Recognition of a 4'-phosphopantetheinyl transferase domain by a nanobody

The target is a 4'-phosphopantetheinyl transferase domain-containing protein from Eubacteriales, and the sequence shown may be just one domain of it. The binding site combines a strand edge, Asp5 to Asp8, with neighboring helices and loops. Nonpolar residues such as Leu15, Phe22, Leu26 and Leu49 lie beside charged ones, including Arg11, Arg14 and Glu53.

Target sequence: MTGIDVADVNRIERLLKYNPTFLDSLFCAEEKEYLALRGNNPETIAEFLSLKEAALKALDAREKSDGYSLVEVRVLPNGRHGLVLKGEFRDKKVSASIFHTENNAVAVAETAEN

Starting nanobody: QVQLQESGGGLVQAGGSLRLSCAASRSLGRGVVLNWYRQPPGMQRELVATILPRDITNYADSVKGRFTISRDRARNTVYLQMNSLKPEDTGVYYCNAESLFLRPGDEEDYWGQGTQVTVSS

Predicted structure:
């Protein structure tokens, strides 16, 4: 199953500026630690967010309001993004790719099986 | 398209309470930030309260401890409970929804038409 999502960098920048708990609403401690190392820049936040949402779509998890706690992003030593699946998705496999335009992060995710 | 409809405004004495409701015409999903704004007479619209994903809330300093934003996901409704109202809380209150994502067929921002709140001394 395929999931696609596009996160708006400018909107994320504004929300981060005006909502001090914005990152807490979306990310676990390990994700926030990495984002902080990148200066909490809105582009990296958009990448993580689009990856999480695309992965949840590929898992057919549209109805999961707590879904952001079930998919966590990691940056691997080679610079690529990996996904850690939690809870009911722990035994699933999802691969994802991300790319940028100037104002957007775009993620595509696929389940490894039917 | 999502439509937002506010209700619950009215005239109230200072010290009183009102509860505003904002009904969405369909489910908004998990990646949405919900806001209440107000526009005092002759002034610019100002942010009052926000509910973020996972129901984390934020408030303007002028309303902290008096106002509470909440949501009922089953009813697609956002609430603003306003207690200990003051004349300076007078204004038109607007519900707003912002999606974190760009999606076909959806607007980035949705606004209601507003509901009048008047607090008399």
């Amino acid at each position: 199953m395929t999931g696609i999502d596009v996160a708006d960098v400018n909107r994320i920048e504004r929300l981060l500026k005006y909502n001090p708990t914005f990152l807490d609403s979306l990310f676990c401690a390990e994700e926030k630690e990495y984002l902080a190392l990148r200066g909490n820049n809105p582009e990296t936040i958009a990448e993580f967010l689009s990856l999480k949402e695309a992965a949840l779509k590929a898992l057919d998890a549209r109805e999961k309001s707590d879904g952001y706690s079930l998919v966590e992003v990691r940056v691997l030593p080679n610079g690529r993004h990996g996904l850690v699946l939690k809870g009911e998705f722990r035994d699933k496999k999802v691969s994802a790719s991300i790319f940028h335009t100037e104002n957007n992060a775009v993620a595509v995710a696929e389940t490894a099986e039917n | 398209q999502v439509q937002l409809q506010e209700s619950g405004g009215g005239l109230v004495q200072a010290g009183g309470s009102l509860r505003l409701s904002c009904a969405a015409s369909r489910s908004l999903g998990r990646g949405v930030v919900l806001n209440w704004y107000r526009q005092p007479p002759g002034m610019q619209r100002e942010l009052v309260a926000t509910i973020l994903p996972r129901d984390i809330t934020n408030y303007a300093d002028s309303v902290k401890g008096r106002f509470t934003i909440s949501r009922d996901r089953a009813r697609n409704t956002v609430y603003l409970q306003m207690n200990s109202l003051k004349p300076e809380d007078t204004g038109v209150y607007y519900c707003n929804a912002e999606s974190l994502f760009l999606r076909p067929g959806d607007e980035e921002d949705y606004w209601g038409q507003g509901t009048q709140v008047t607090v008399s001394s």

Both chains are numbered sequentially, without an antibody numbering scheme. All structures and outcomes here are computed, with each verdict resting on a predicted interface and none on an experiment. Each mutant is made from, and compared with, the best design so far, called the reference. Mutations are always in the nanobody.

Changing serine 99 to glutamine in CDR3 leaves the ranking about the same. Either residue hydrogen bonds to the target's Arg11 through its backbone, which may explain the indifference to side chain. The starting design remains the reference.

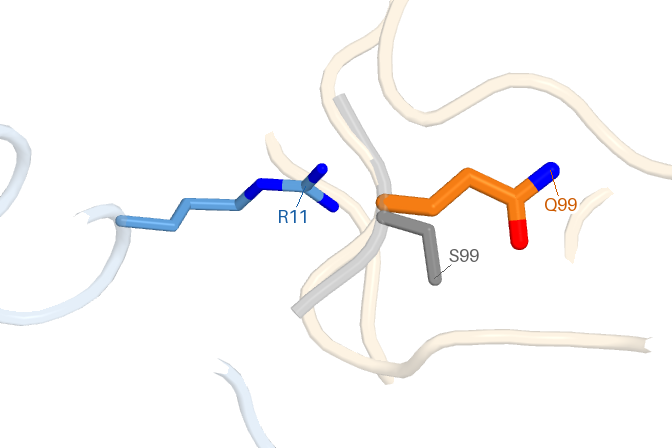
Serine 99 to glutamine beside Arg11, with the old side chain gray, the new one orange and target residues blue. The close-ups each come from a single predicted structure, whose polar contacts are dashed; only those that persist from model to model count as bonds in the text.

Glutamate 108 to glutamine, also in CDR3, is favored by the calculation. The glutamate forms a salt bridge with the target's Arg11 but lies close to the like charge of Asp8. The neutral amide hydrogen bonds to Asp8 and still rests against Arg11, so relief of repulsion is a likely explanation. The nanobody's Glu98 also picks up a salt bridge to Arg11, and its Leu100 pairs backbone to backbone with Asp8. This mutant becomes the reference.

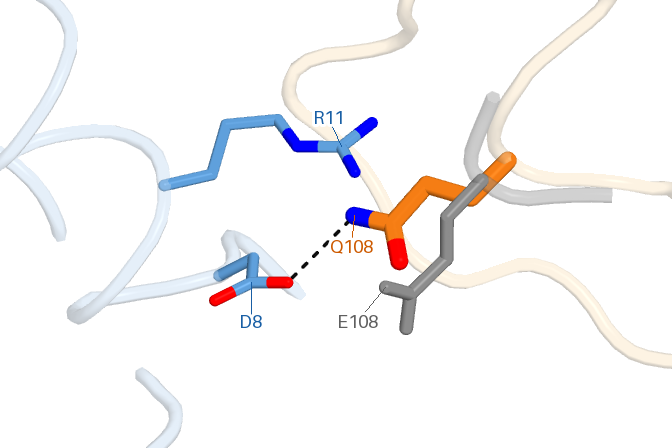
Glutamate 108 to glutamine, with the target's Asp8 and Arg11.

With arginine 30 changed to histidine in CDR1, the design ranks worse. Arginine forms a salt bridge with the target's Glu53 and reaches the backbone of Ala61 and Lys64. Histidine keeps contact with Leu56 and Tyr68 and hydrogen bonds to Glu53 and the Arg62 backbone. Shorter and mostly uncharged, it seems an incomplete substitute.

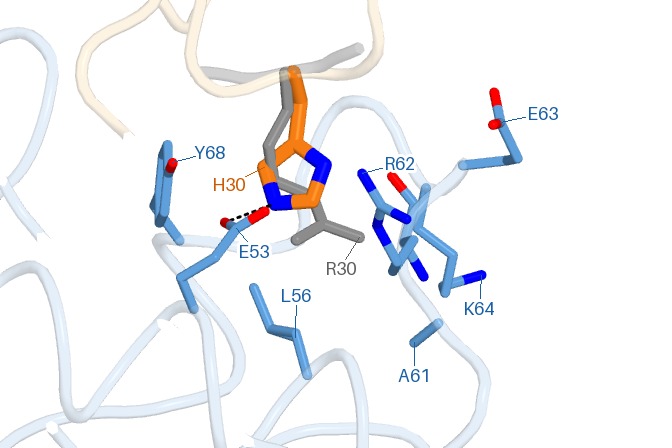
Arginine 30 to histidine among the target's Glu53, Leu56, Ala61 to Lys64 and Tyr68.

The CDR3 pair serine 99 to alanine and arginine 103 to lysine is disfavored. Ala99 only grazes the target's Arg11, and Lys103 holds neither of the arginine's salt bridges, to Asp5 and Glu53. The backbone pairing of the nanobody's Leu100 with Asp8 also disappears. The cost cannot be assigned to either mutation alone.

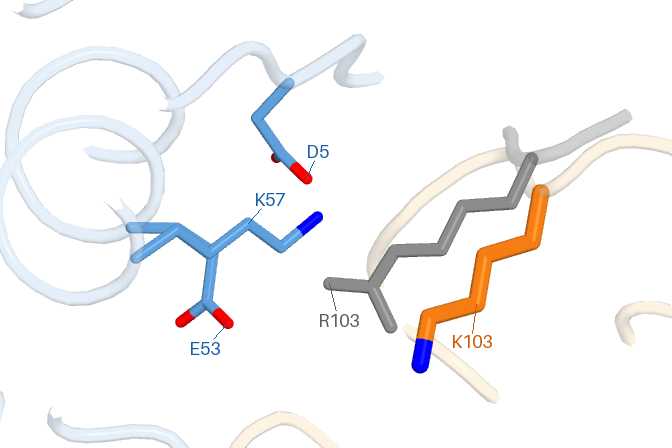
Arginine 103 to lysine near the target's Asp5, Glu53 and Lys57.

Glutamate 98 to tyrosine in CDR3 ranks far worse. Salt bridges to the target's Arg11 and Arg14 give way to simple packing, and the nanobody's Leu100 loses touch with Leu26 and Leu49. The ring offers these arginines no countercharge, and its bulk may displace the loop.

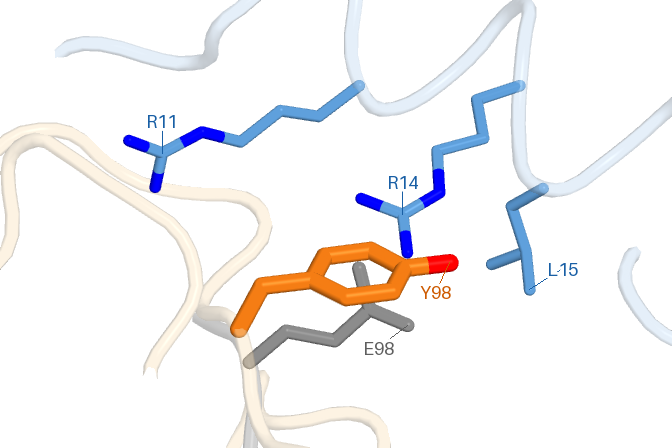
Glutamate 98 to tyrosine beside the target's Arg11, Arg14 and Leu15.

Leucine 102 to lysine together with aspartate 106 to glutamate, both in CDR3, ranks better. Lys102 preserves the backbone pairing with the target's Val6 and the packing against Val6 and Asp8, and adds a hydrogen bond to Asn104. A long chain with a polar tip plausibly suits this strand edge. Residue 106 has no persistent contact in either form, though an indirect contribution is possible. Both mutations enter the reference.

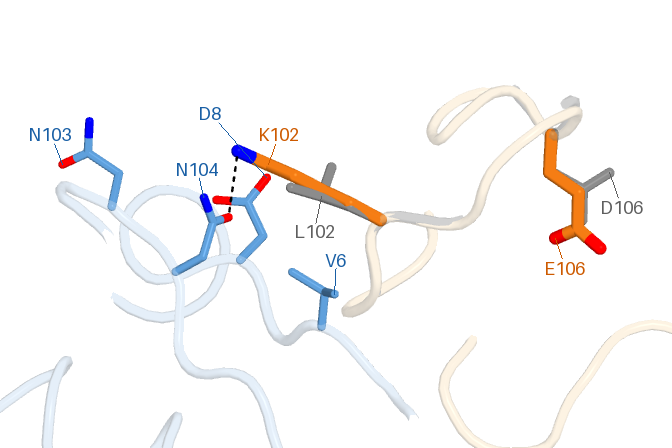
Leucine 102 to lysine and aspartate 106 to glutamate, with the target's Val6, Asp8, Asn103 and Asn104.

The calculation is indifferent to leucine 28 to phenylalanine in CDR1. Neither side chain settles against the target, and framework residue Arg73 leaves the target's Ser65 at no evident cost.

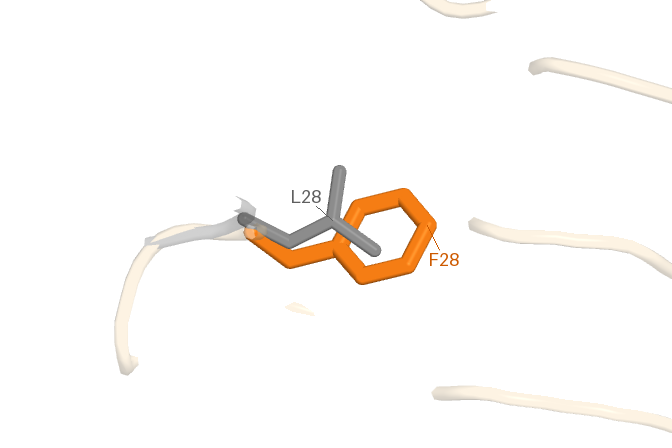
Leucine 28 to phenylalanine, with no target residue near enough to draw.

Combining arginine 54 to aspartate in CDR2 with aspartate 109 to glycine in CDR3 is strongly disfavored. Arg54 only brushes the target around Asp24 to Phe27, and Asp54 lies against Ser25. Gly109 gives up a salt bridge to Arg11, while the nanobody's Pro53 and Leu100 lose some packing. The missing bridge, a new negative charge near Asp24, or a looser CDR3 could each contribute.

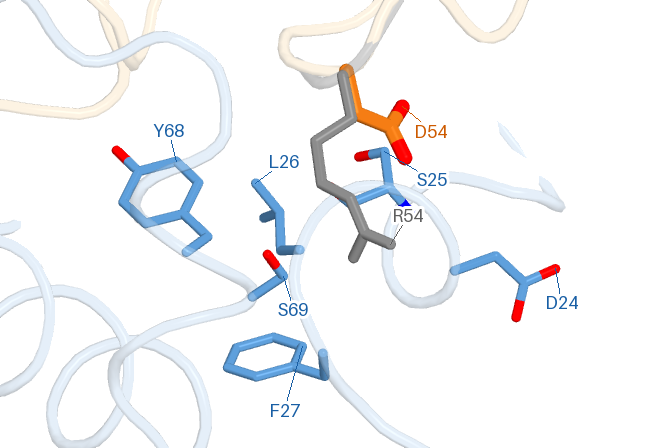
Arginine 54 to aspartate near the target's Asp24 to Phe27, Tyr68 and Ser69.

Asparagine 58 to threonine in CDR2 makes no appreciable difference to the ranking. Threonine keeps the hydrogen bond to the target's Asn19 and drops the one to Thr21, which therefore appears dispensable.

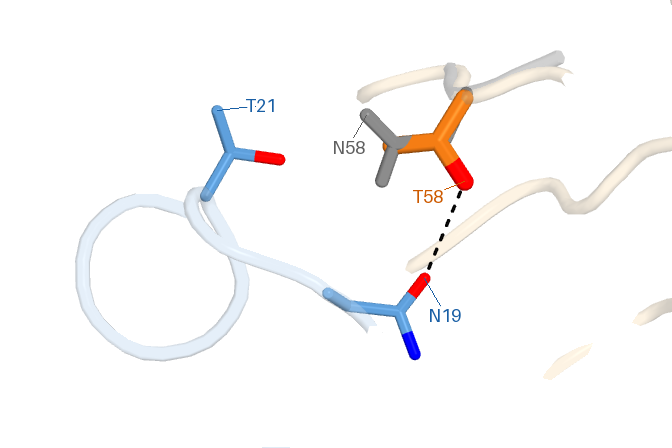
Asparagine 58 to threonine beside the target's Asn19 and Thr21.

A mutant carrying proline 53 to glycine in CDR2 and leucine 100 to asparagine in CDR3 ranks far worse. In the reference, Pro53 rests on the target's Ser25, Leu26 and Tyr68, and Leu100 on Phe22, Leu26 and Leu49. The mutant cannot be placed reliably on the target, so its contacts are unknown. Removing nonpolar surface from both loops at once may be too much.

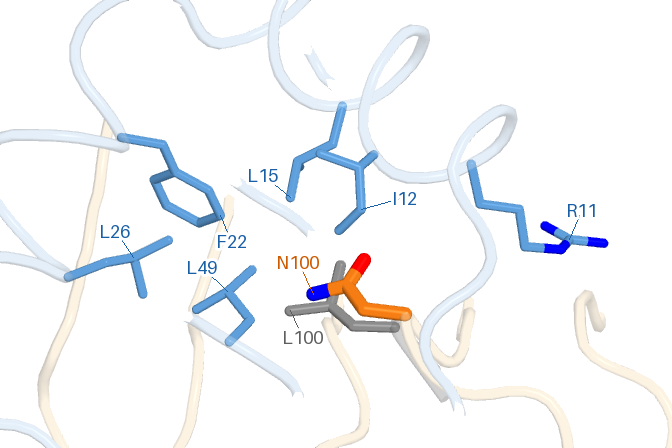
Leucine 100 to asparagine, shown with the target's Arg11, Ile12, Leu15, Phe22, Leu26 and Leu49.

Leucine 52 to asparagine in CDR2 is strongly disfavored by the calculation. Leucine fits against the target's Asn19, Phe22 and Ser25. Asparagine hydrogen bonds to Ser25 and the Phe22 backbone, but the nanobody's Val33 leaves Leu15 and its Pro53 leaves Ser25 and Tyr68. The new hydrogen bonds apparently do not repay the lost nonpolar fit.

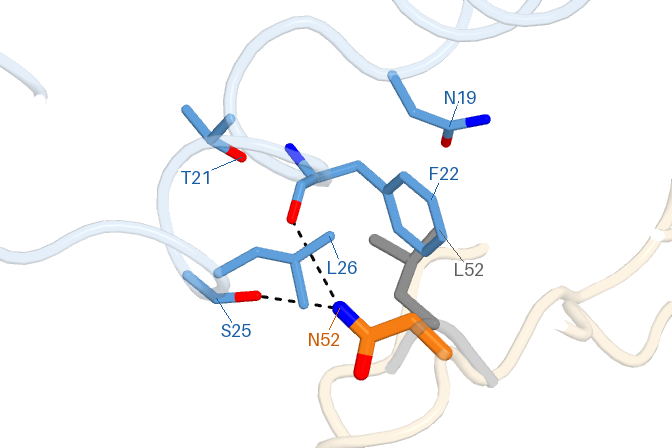
Leucine 52 to asparagine among the target's Asn19, Thr21, Phe22, Ser25 and Leu26.

After arginine 103 to isoleucine in CDR3, the design ranks level with the reference. Isoleucine makes no lasting contact, so the salt bridges to the target's Asp5 and Glu53 vanish, as does the unfavorable proximity to Lys57. These effects may cancel. Losing the same bridges is thus unlikely to be the whole explanation for the earlier mutant with Lys103.

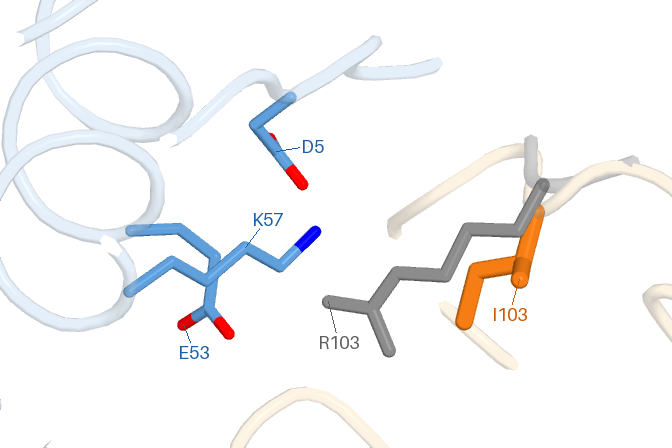
Arginine 103 to isoleucine near the target's Asp5, Glu53 and Lys57.

Glutamate 98 to alanine ranks worse. This CDR3 residue now scarcely reaches the target's Arg11, and its salt bridges to Arg11 and Arg14 are gone. Since small and large neutral replacements both lose ground, the charge itself probably matters.

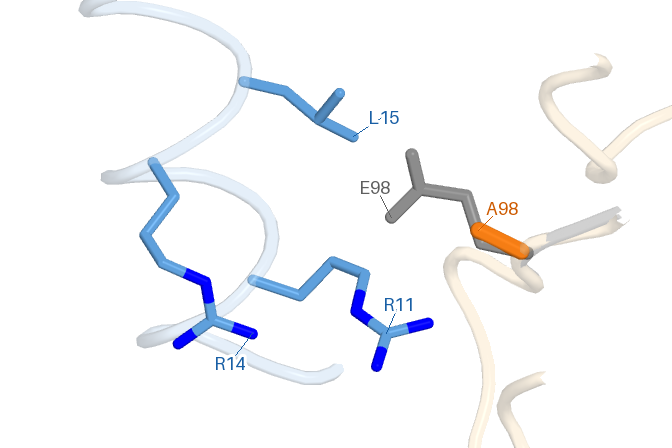
Glutamate 98 to alanine beside the target's Arg11, Arg14 and Leu15.

Glycine 31 to phenylalanine with valine 33 to phenylalanine, both in CDR1, is heavily disfavored. Phe33 extends the valine's contact with the target's Leu15 to Phe22, whereas Phe31 finds no stable partner in place of the glycine's faint contact with Tyr68. The nanobody's Arg30 loses its hold on Glu53, Leu56 and the Ala61 backbone, suggesting that one or both rings distort the loop.

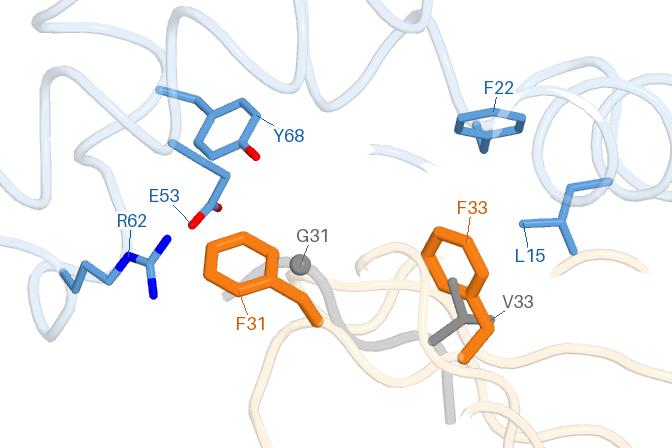
Glycine 31 and valine 33 to phenylalanine, with the target's Leu15, Phe22, Glu53, Arg62 and Tyr68.

Proline 53 to glycine in CDR2, paired with glutamine 108 to tryptophan in CDR3, ranks far worse. Gly53 comes away from the target, and the nanobody's Leu52 and Ile56 also shed contacts. Trp108 lies against the target's Asp8 and Arg11 without the glutamine's hydrogen bonds. Both mutants containing Gly53 fare badly, which suggests that proline shapes CDR2, although neither isolates it.

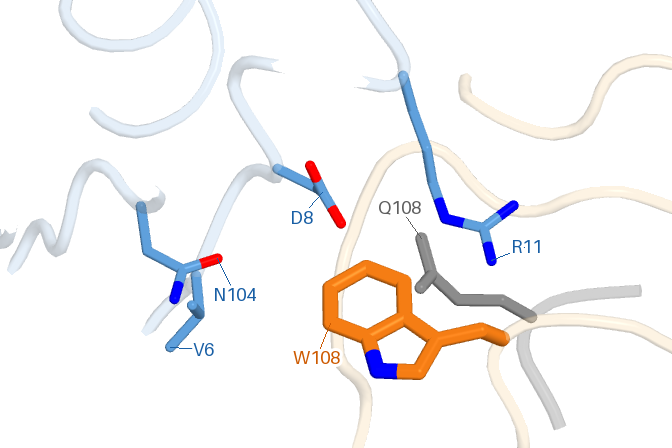
Glutamine 108 to tryptophan near the target's Val6, Asp8, Arg11 and Asn104.

The calculation disfavors isoleucine 56 to asparagine in CDR2 combined with aspartate 109 to tyrosine in CDR3. Asn56 stays against the target's Thr21 and Ser25 but no longer touches Asp24. Tyr109 trades the salt bridge to Arg11 for packing and hydrogen bonds to Arg11 and Arg14, perhaps a poor exchange beside this positive patch.

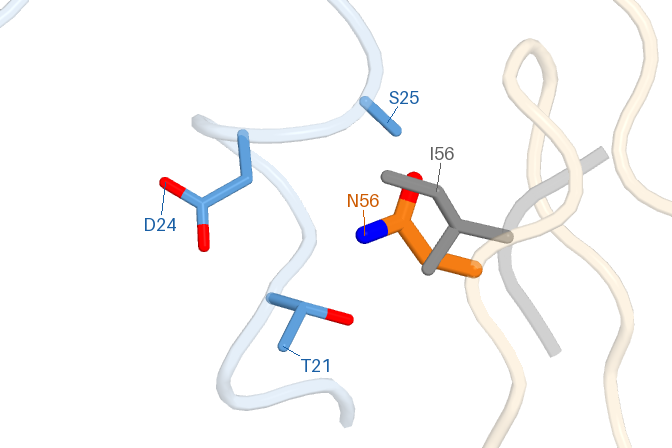
Isoleucine 56 to asparagine beside the target's Thr21, Asp24 and Ser25.

Serine 27 to tyrosine in CDR1 with leucine 100 to glutamate in CDR3 leaves the ranking essentially unchanged. Tyr27 reaches the target's Arg62 backbone, where serine had no regular contact. Glu100 keeps the backbone pairing with Asp8 and the packing on Phe22 and Leu49, exchanging Leu26 for Ile12 and Leu15. Its methylene groups may partly mimic leucine, or Tyr27 may offset a loss.

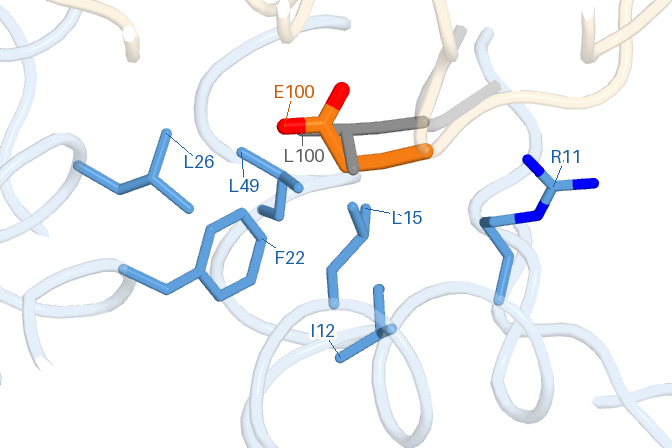
Leucine 100 to glutamate among the target's Arg11, Ile12, Leu15, Phe22, Leu26 and Leu49.

Isoleucine 56 to asparagine in CDR2, now with phenylalanine 101 to methionine in CDR3, ranks better. Asn56 again rests on the target's Thr21 and Ser25, and the nanobody's Arg54 gains hydrogen bonds to the backbone of Asp24 and Phe27. Met101 touches the same residues as phenylalanine, Asp5 to Ala7, Leu49 and Glu53. Its flexible chain may fit more easily, but the contacts do not settle which mutation helps. Both are kept. That Asn56 is accommodated here casts suspicion on Tyr109 in the earlier pairing.

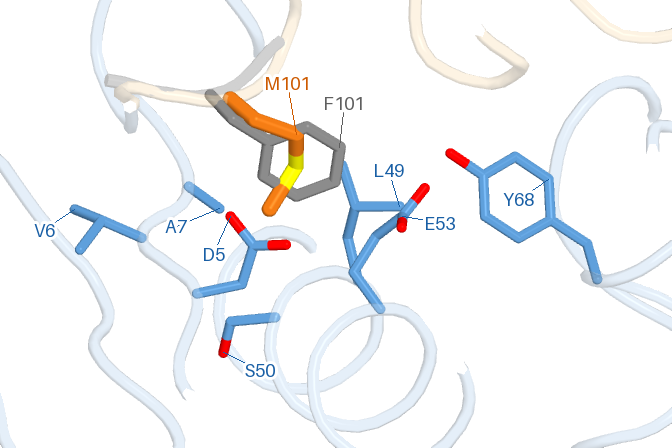
Phenylalanine 101 to methionine among the target's Asp5 to Ala7, Leu49, Ser50, Glu53 and Tyr68.

This mutant is the best overall. It carries Asn56, Met101, Lys102, Glu106 and Gln108, ranks far better than the starting nanobody, and has a confidently predicted interface.

Final nanobody: QVQLQESGGGLVQAGGSLRLSCAASRSLGRGVVLNWYRQPPGMQRELVATILPRDNTNYADSVKGRFTISRDRARNTVYLQMNSLKPEDTGVYYCNAESLMKRPGEEQDYWGQGTQVTVSS

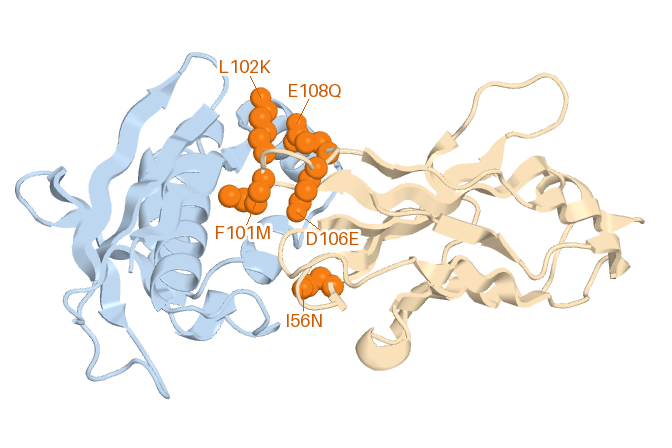
The final complex, with the target pale blue, the nanobody pale orange and the changed side chains as orange spheres.

The predictions favor a CDR3 that pairs through its backbone with the target's Val6 and Asp8, with methionine at 101 against Ala7 and Leu49 and lysine at 102 reaching Asn104, though both arrive alongside other mutations. They favor glutamate at 98, and probably aspartate at 109, to meet the target's Arg11 and Arg14, but a neutral amide at 108, where Asp8 is close. In CDR1, arginine at 30 suits the target's Glu53 and the loop backbone beyond it. In CDR2, leucine at 52 and probably proline at 53 suit the surface around Phe22 and Leu26, which Leu100 of CDR3 also covers.

Nanobody positions 28, 58, 99 and 103 each tolerate a substitution with no predicted gain. The changes to avoid, by these calculations, are neutralizing residue 98, putting an acid at 108 or histidine at 30, and making residue 52 polar. Glycine at 53 and paired aromatic rings at 31 and 33 are also best avoided, though that evidence comes from double mutants.